Side-chain replacements in a minibinder against ribonuclease H

An arginine, set between a leucine and a tryptophan on a β-strand, marks the site studied here on ribonuclease H from Burkholderiales. The binder was a 94-residue miniprotein. All structures and outcomes were computed, with binding effects predicted from modelled interfaces and never measured.

Target sequence: MPLRHWTVYFDGSAMPNPGRMGAGAVITEPDGTRHTLSLASHAIGCNNEAELRALTLALEELKARGATAVLAYTDNSILVEQLGTPGARPIARMAGLFEDARALLESFEEASLRWVPRHRNHEADALARASLGVAPKPAARKAPKKRR

Starting binder sequence: DDAVVEVSAEDLREPDAFLAEILERFKDRRSIDFVRPLARFLNQFVEESVDDDPDDAEFLLMLNYRDEQGRRKRYFFRLSVRDGRLRLRVRRLN

Computed backbone of the complex, before any changes:
Amino acid sequence: MPLRHWTVYFDGSAMPNPGRMGAGAVITEPDGTRHTLSLASHAIGCNNEAELRALTLALEELKARGATAVLAYTDNSILVEQLGTPGARPIARMAGLFEDARALLESFEEASLRWVPRHRNHEADALARASLGVAPKPAARKAPKKRR
Amino acid sequence: DDAVVEVSAEDLREPDAFLAEILERFKDRRSIDFVRPLARFLNQFVEESVDDDPDDAEFLLMLNYRDEQGRRKRYFFRLSVRDGRLRLRVRRLN
């Protein structure tokens, strides 16, 4: 029996960095219906904290909507590495945020976290920036080439 | 236990061959319940990523299910793409 996946592209921004944090997300239901989140926080933090909080907010929204299978996309390779490595913690202040996010991912029947190049995450970035009252960055770049 | 399996894009388009290879690596042919969700996930990844992925893109998949005896099983899968080849790392957590 096939599972039907929900997708979410998410991003977080702290402006200034560190500073006030904003979250953006684009959720797509299995039937193609799209929803957006653009939420500012009063909390102060860095960009990586903002991105972790955006993930948590997006996953909680997906659970509230009844999702059991999730594909989550981020342009932050550090998040993918840290959440995919059992026991890894970048710093003590963020250890609780990583543990909370990991526990939430594990609460789904299926969950994946994928890296994508920034140009494929432009809308989530724009929503995160908009939550803080900041204009979208110009869309322009293709994914950079990497070594072989 | 950890396993690393290299998989071609052709293997992903042939799910039965892919299933057989995974079952051989894990030596537990009765525990195949994660393989069909994994195959769907990998096929979707290939379909979504072919045109603009960098050579070293990475992602993870986490599965949380119960086996035939009601025991909770958790798996982490880390997929990486290198030189046009897919490398799958699998770790069972309990």

In the starting model, the binder's helix 3 lay against target Leu71, Tyr73, Glu110, Ser112 and Arg114 and reached His119 and Arg120, while its strand 2 touched target Leu105. Every replacement was made in the binder, and each variant was built on and compared with the current lead, initially the starting design.

(1) p.Asp56Glu was predicted to bind worse and was not kept. Asp56, in strand 2, had no steady target contact, and the variant could not be placed reliably on the target. The contacts did not explain the cost of lengthening this acid.

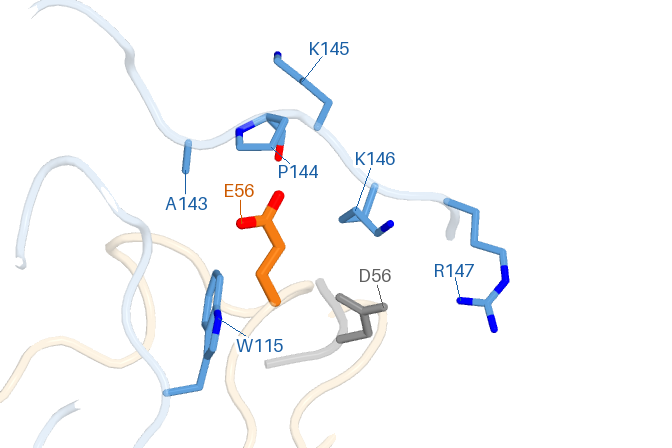
p.Asp56Glu overlaid on the earlier pose near target Trp115, Lys145 and Lys146, with the old side chain gray, the new one orange and target residues blue. Throughout, dashed lines are the polar contacts of just the one model drawn; the discussion ignores those that don't recur across predictions.

(2) p.Phe41Tyr + p.Leu60Phe + p.Arg74Glu came out behind in the prediction. Phe41 in helix 3 had rested on target Leu71 and Ser112, Leu60 in strand 2 had grazed target Val80 and Leu113, and Arg74 in strand 3 had brushed target Glu106. The variant's placement was uncertain. An acid facing Glu106 may have been repelled, but that change was not tested alone.

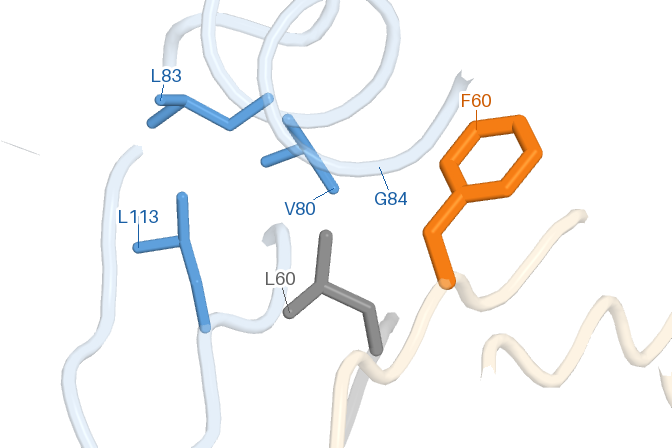
p.Leu60Phe with target Val80, Leu83, Gly84 and Leu113.

(3) p.Leu60Glu was predicted to be deleterious, and no dependable binding mode emerged. A carboxylate beside the hydrophobic target residues Val80 and Leu113 would plausibly lose water without finding a partner.

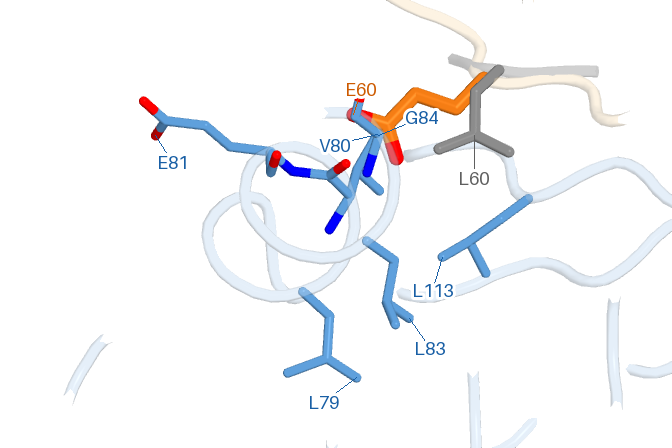
p.Leu60Glu overlaid on the earlier pose, with target Val80, Glu81, Leu83 and Leu113.

(4) With p.Gln44Arg + p.Asp53Phe + p.Leu60Ala, predicted binding was worse. Gln44 in helix 3 had lightly touched target Leu71 and Tyr73, and loop residue Asp53 had formed a salt bridge with target Arg120. Phenylalanine cannot make that bridge, and alanine offers less surface to target Val80 and Leu113, but the uncertain model left the cause open.

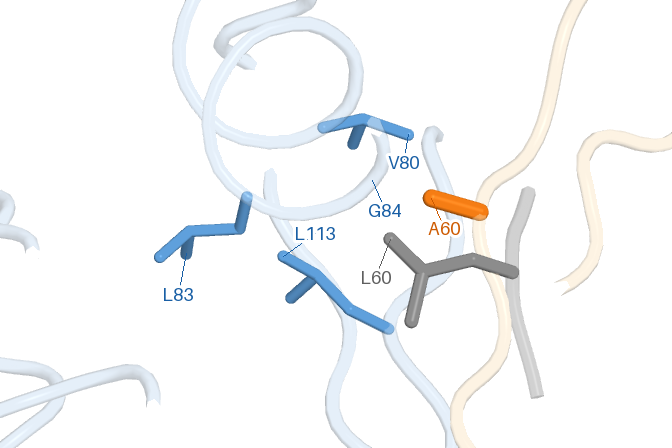
p.Leu60Ala overlaid on the earlier pose, with target Val80, Leu83, Gly84 and Leu113.

(5) p.Pro37Trp + p.Phe76Trp + p.Asp83Trp fell behind in the prediction, so the starting design remained the current lead. Pro37 in helix 3 and Phe76 in strand 3 had only skimmed target Glu110 and Gly84, respectively, and loop residue Asp83 had no lasting contact. Bulky indoles at these positions yielded no well-defined complex.

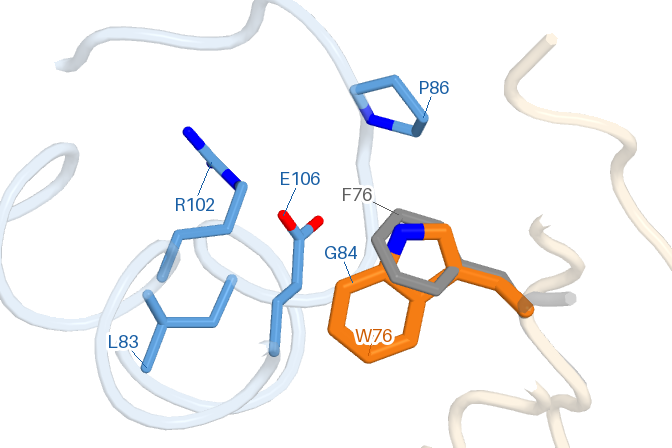
p.Phe76Trp overlaid on the earlier pose, with target Leu83, Gly84, Pro86 and Arg102.

(6) p.Phe41His was predicted to bind far better and became the current lead. Like the phenylalanine, His41 lay against target Leu71 and Ser112, but it also reached Tyr73 and Arg114 and hydrogen-bonded to Ser112. A compact ring with polar nitrogens probably suited this partly polar sheet surface.

The binder also shifted. Its Arg40 settled on target Leu71, its Gln44 hydrogen-bonded to target Tyr73, and its Glu48 met target Arg120. The salt bridges from binder Arg40 to target Glu110 and from binder Asp53 to target Arg120 were lost, as was the contact of binder Phe45 with target Arg114.

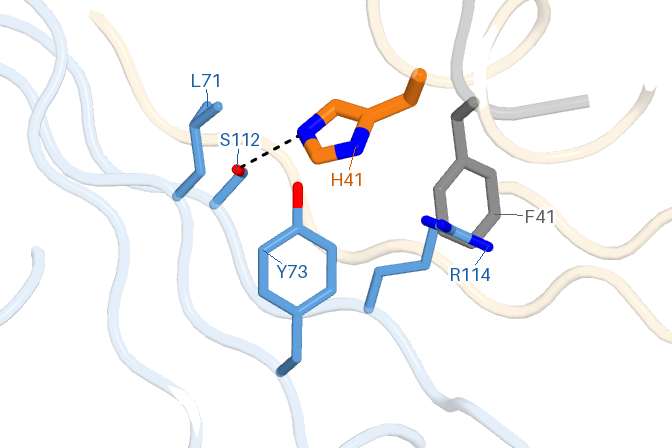
p.Phe41His, with the old binder overlaid on the new pose, beside target Leu71, Tyr73, Ser112 and Arg114.

(7) p.Asp55Glu was predicted to be neutral and was not adopted. Neither acid held a steady target contact from this loop position. Binder Gln44 gained packing against target Tyr73, and binder Glu48 a backbone hydrogen bond with target Arg120, without appreciable effect.

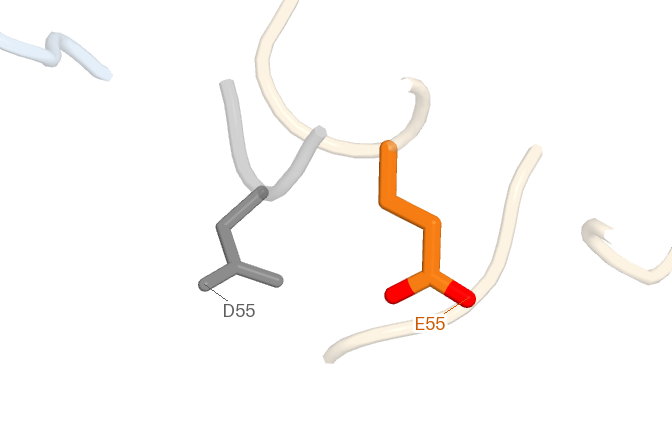
p.Asp55Glu, with no target residue near enough to be drawn.

(8) p.Leu60Tyr + p.Leu63Gln + p.Leu93Trp came out far behind in the prediction, with no reliable placement. In the current lead, Leu60 nestled against target Ser77, Val80 and Trp115 and paired with the Trp115 backbone. Leu63, also in strand 2, grazed target residues 110 to 112, and loop residue Leu93 covered target Gly84 and Pro86. The larger rings may have crowded these close contacts.

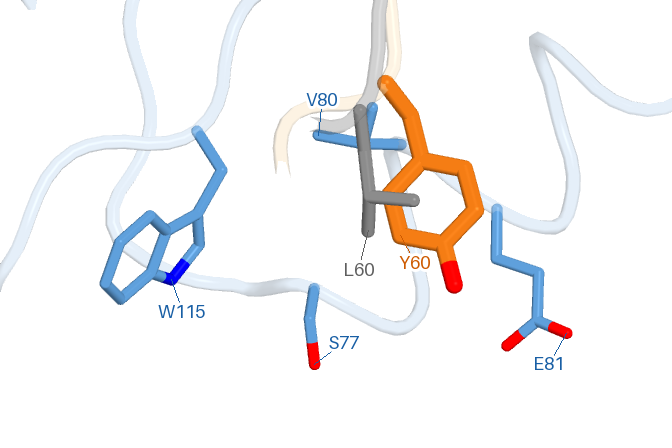
p.Leu60Tyr with target Ser77, Val80, Glu81 and Trp115.

(9) p.Glu48Asp + p.Met62Thr + p.Phe76His was predicted to be strongly deleterious. Glu48 in helix 3 had formed a salt bridge with target Arg114. Met62 in strand 2 had contacted target Gly84 and Leu105 while pairing with the Leu113 backbone, and Phe76 had covered target Val80, Glu81 and Gly84. The variant had no well-defined position, possibly because the smaller side chains fell short of these partners.

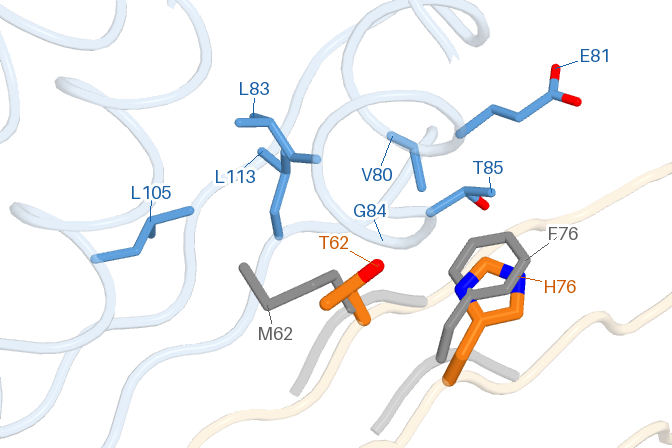
p.Met62Thr + p.Phe76His with target Val80, Glu81, Gly84, Leu105 and Leu113.

(10) For p.Glu48Arg + p.Leu60Asp + p.Met62Phe, the prediction was much worse binding and an uncertain complex. Arg48 would bring positive charge toward target Arg114 and Arg120, and Asp60 would put an acid beside target Val80. Either could have been costly, so the effect of a ring near target Leu105 could not be judged.

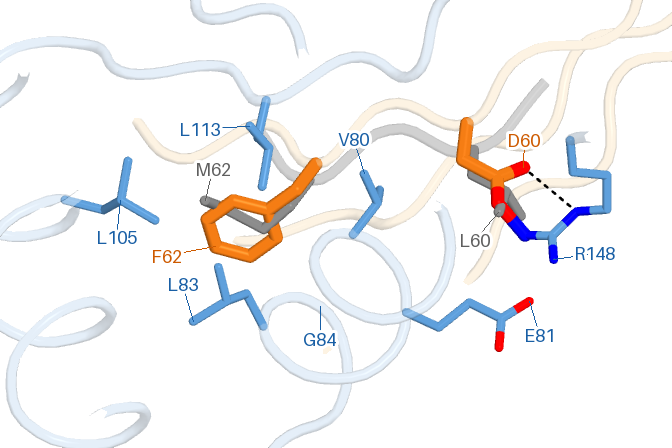
p.Met62Phe + p.Leu60Asp with target Val80, Leu83, Gly84, Leu105 and Leu113.

(11) p.Pro37Arg + p.His41Tyr + p.Leu63Phe was predicted to bind far worse. Arg37 turned the proline's contact with target Glu110 into a salt bridge, Phe63 leaned on target Ser112, and binder Gln44 gained a hydrogen bond to target Arg114. Tyr41 kept the hydrogen bond to Ser112 but lost the histidine's packing across target Leu71, Tyr73, Ser112 and Arg114. Binder Arg40 also left target His5 and Leu71, and binder Asp52 lost its hydrogen bond to target His119. The new contacts apparently did not compensate for a less snugly seated helix.

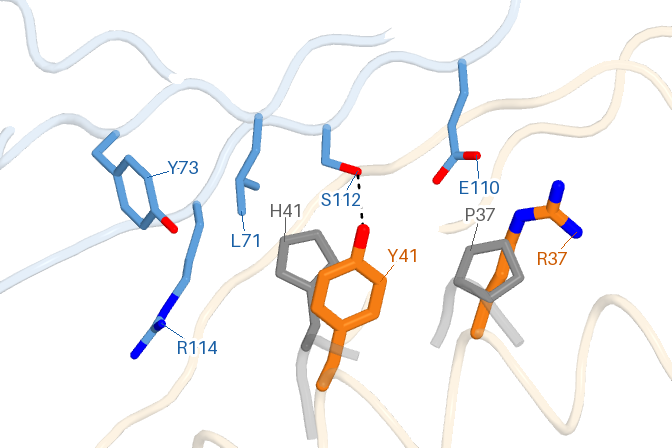
p.His41Tyr + p.Pro37Arg with target Leu71, Tyr73, Glu110, Ser112 and Arg114.

(12) p.His41Ile + p.Glu48Asp + p.Leu63Ile fell far behind in the prediction and could not be positioned with confidence. An isoleucine side chain cannot reproduce the hydrogen bond from His41 to target Ser112, and Asp48 has less reach toward target Arg114. Both were plausible causes, although the added β-branching at the lightly engaged position 63 could not be excluded.

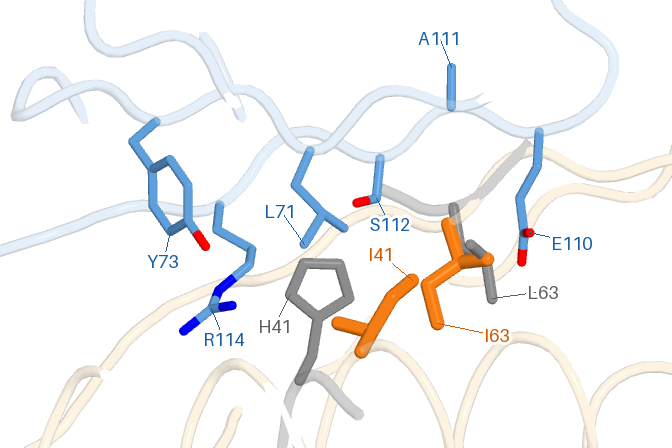
p.His41Ile + p.Leu63Ile with target Leu71, Tyr73, Glu110, Ser112 and Arg114.

(13) p.Arg66Leu + p.Arg78Met + p.Leu93Val was predicted to be highly deleterious, leaving the p.Phe41His design as the current lead. Arg66 in strand 2 had paired with the backbone of target Glu109, and Arg78 in strand 3 had formed a salt bridge with target Glu81. No trustworthy complex was obtained. Removing positive charge near these glutamates may have contributed, as may the shorter reach of Val93 toward target Gly84 and Pro86.

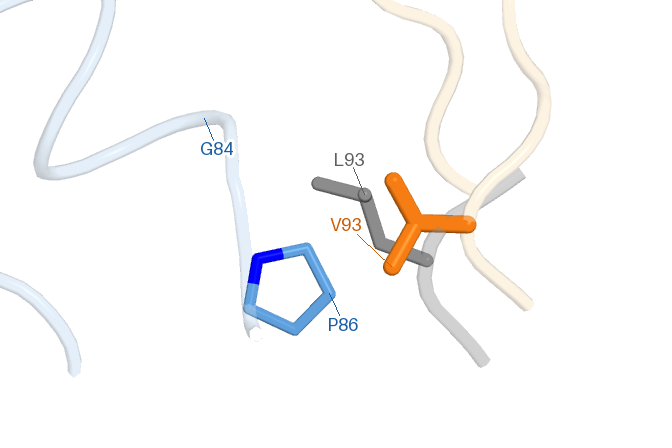
p.Leu93Val overlaid on the earlier pose, with target Gly84 and Pro86.

(14) p.Leu60Ser + p.Met62Tyr + p.Asn64Thr came out ahead in the prediction and became the current lead. These strand 2 positions kept their backbone pairing with target Trp115, Leu113 and Ala111, respectively, although Ser60 gave up the leucine's packing. Tyr62 lay against target Leu83 and Leu105, in place of Gly84 and Leu105, and hydrogen-bonded to Glu106. Thr64 lost the asparagine's hydrogen bond to the target Leu105 backbone but packed against Leu105, Glu106 and Ala111.

Elsewhere, binder Arg72 exchanged its salt bridge with target Glu106 for a hydrogen bond to the Phe108 backbone. Binder Glu48 and Arg91 gained backbone hydrogen bonds with target Arg120 and Gly84. Tyrosine seemed well matched to a hydrophobic patch with an acidic rim, and threonine favors strands, but no replacement could be credited individually.

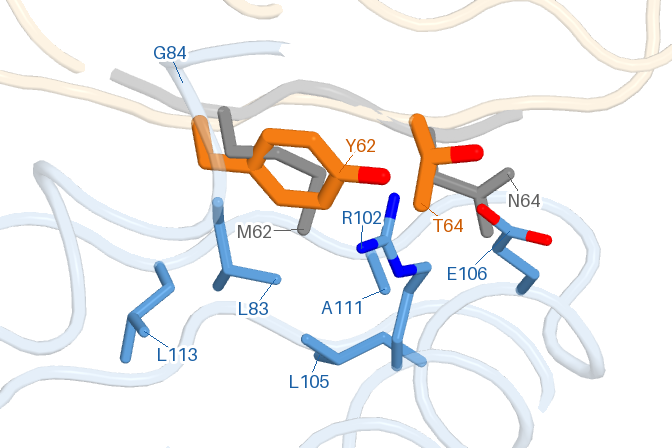
p.Met62Tyr + p.Asn64Thr with target Leu83, Leu105, Glu106, Ala111 and Leu113.

(15) p.Asp33Arg + p.Asp55Glu + p.Phe59Thr was predicted to be beneficial and was carried forward as the current lead. In helix 3, Arg33 formed a salt bridge with target Glu109, where the aspartate had no steady partner. In strand 2, Thr59 retained the phenylalanine's contact with target Arg114 and added hydrogen bonds to that residue and to the Trp115 backbone. Glu55 lost the salt bridge to target Lys145 that Asp55 had made in the preceding lead.

Binder Asp51 gained a salt bridge with target Arg120, while binder Glu48 lost its backbone hydrogen bond there. Binder Glu58 and Thr64 drew away from target Trp115 and Leu105, respectively. The new polar pairings probably outweighed these losses, though their separate shares were unknown.

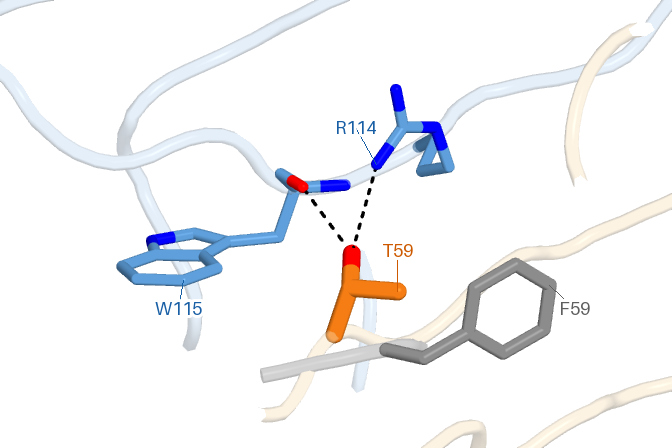
p.Phe59Thr with target Arg114 and Trp115.

(16) Predicted binding was worse for p.Gln44Gly + p.Asp51Glu + p.Leu63Ser. Gly44 lost the hydrogen bond to target Tyr73 and only brushed Arg114. Glu51, in helix 3, preserved the salt bridge with target Arg120, and Ser63 remained marginal to target Ala111 and Ser112. Binder Arg91 gained contact with target Pro86. Glycine, which also tends to destabilize helices, was a likely but unproven cause.

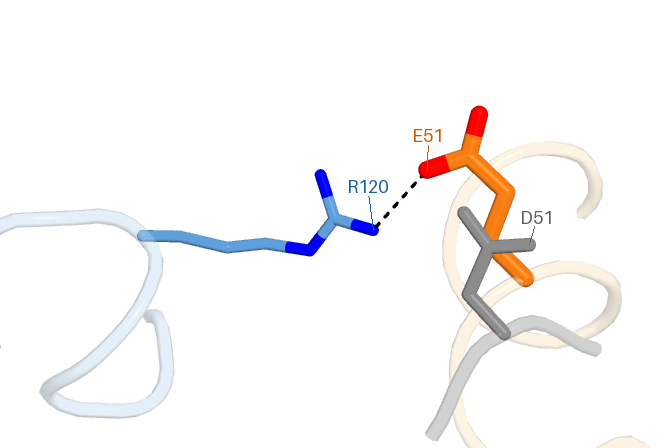
p.Asp51Glu with target Arg120.

(17) p.Asp51Glu + p.Asp56Glu + p.Leu61Ile came out about level in the prediction and was not adopted. Glu51 still paired with target Arg120, and Ile61 in strand 2 lay against target Arg114 as the leucine had. Glu56 lost the aspartate's contact with target Lys146, and binder His41 lost a hydrogen bond to target Arg114. These conservative replacements appeared to be tolerated together.

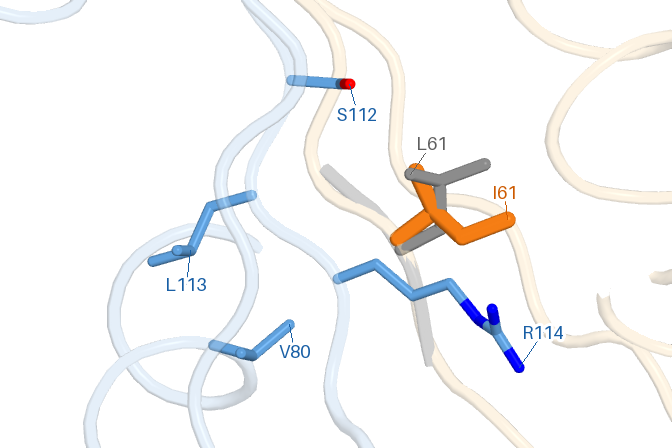
p.Leu61Ile with target Val80, Ser112, Leu113 and Arg114.

(18) p.Gln44Gly + p.Asp51Glu + p.Leu79Phe was predicted to bind far worse, and its placement was unreliable. Glycine again removed the side chain that bonded to target Tyr73, whereas Glu51 had been tolerated in variant 17. Leu79 in strand 3 had no steady target contact, so a larger residue there may have disturbed the binder's own packing.

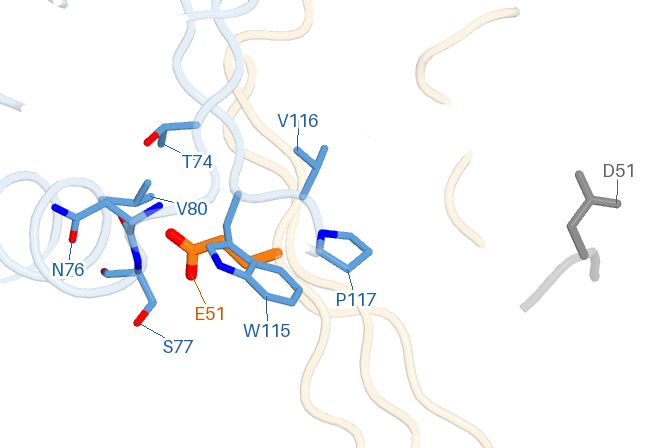
p.Asp51Glu overlaid on the earlier pose, with target Ser77, Trp115, Val116 and Pro117.

The best design overall was variant 15, which carried p.Asp33Arg + p.Phe41His + p.Asp55Glu + p.Phe59Thr + p.Leu60Ser + p.Met62Tyr + p.Asn64Thr. It was predicted to bind far better than the starting design, through a confidently modelled interface.

Final binder sequence: DDAVVEVSAEDLREPDAFLAEILERFKDRRSIRFVRPLARHLNQFVEESVDDDPEDAETSLYLTYRDEQGRRKRYFFRLSVRDGRLRLRVRRLN

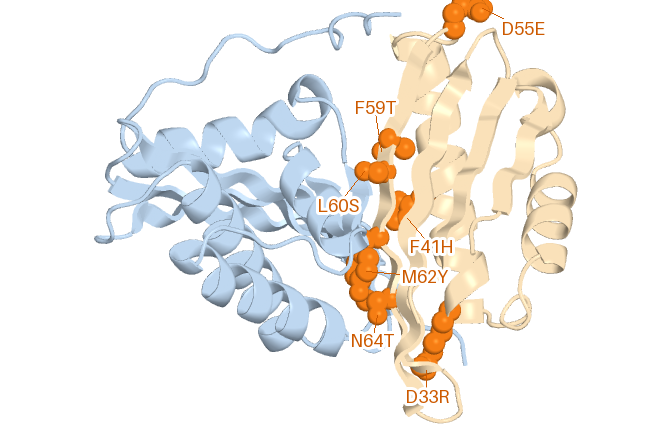
The whole final complex, with the target pale blue, the binder pale orange and side chains that differ from the start shown as orange spheres.

The predictions favored a binder that extended the target's sheet, with binder positions 60, 62, 64 and 66 pairing with the backbones of target Trp115, Leu113, Ala111 and Glu109. Along this strand, the favored combination placed a hydroxyl residue at 59 beside target Arg114, serine at 60, a tyrosine at 62 spanning target Leu83, Leu105 and Glu106, and threonine at 64. On helix 3, the clearest preference was histidine at 41, able both to pack and to hydrogen-bond among target Leu71, Tyr73, Ser112 and Arg114. Glutamine at 44 supplied a partner for target Tyr73.

The favored design also complemented the target's charges. Binder acids at 48, 51 and 52 faced target Arg114, His119 and Arg120, and binder arginines at 33, 66, 74 and 78 faced target Glu109, Glu106 and Glu81. Hydrophobic binder residues at 76 and 93 covered the surface around target Gly84.

The predictions disfavored an acid at binder position 60. On the weaker evidence of combined replacements, they also disfavored aromatic rings at 60, tyrosine or isoleucine at 41, glycine at 44, shortening or reversing the acid at 48, and removing the arginines that faced target glutamates.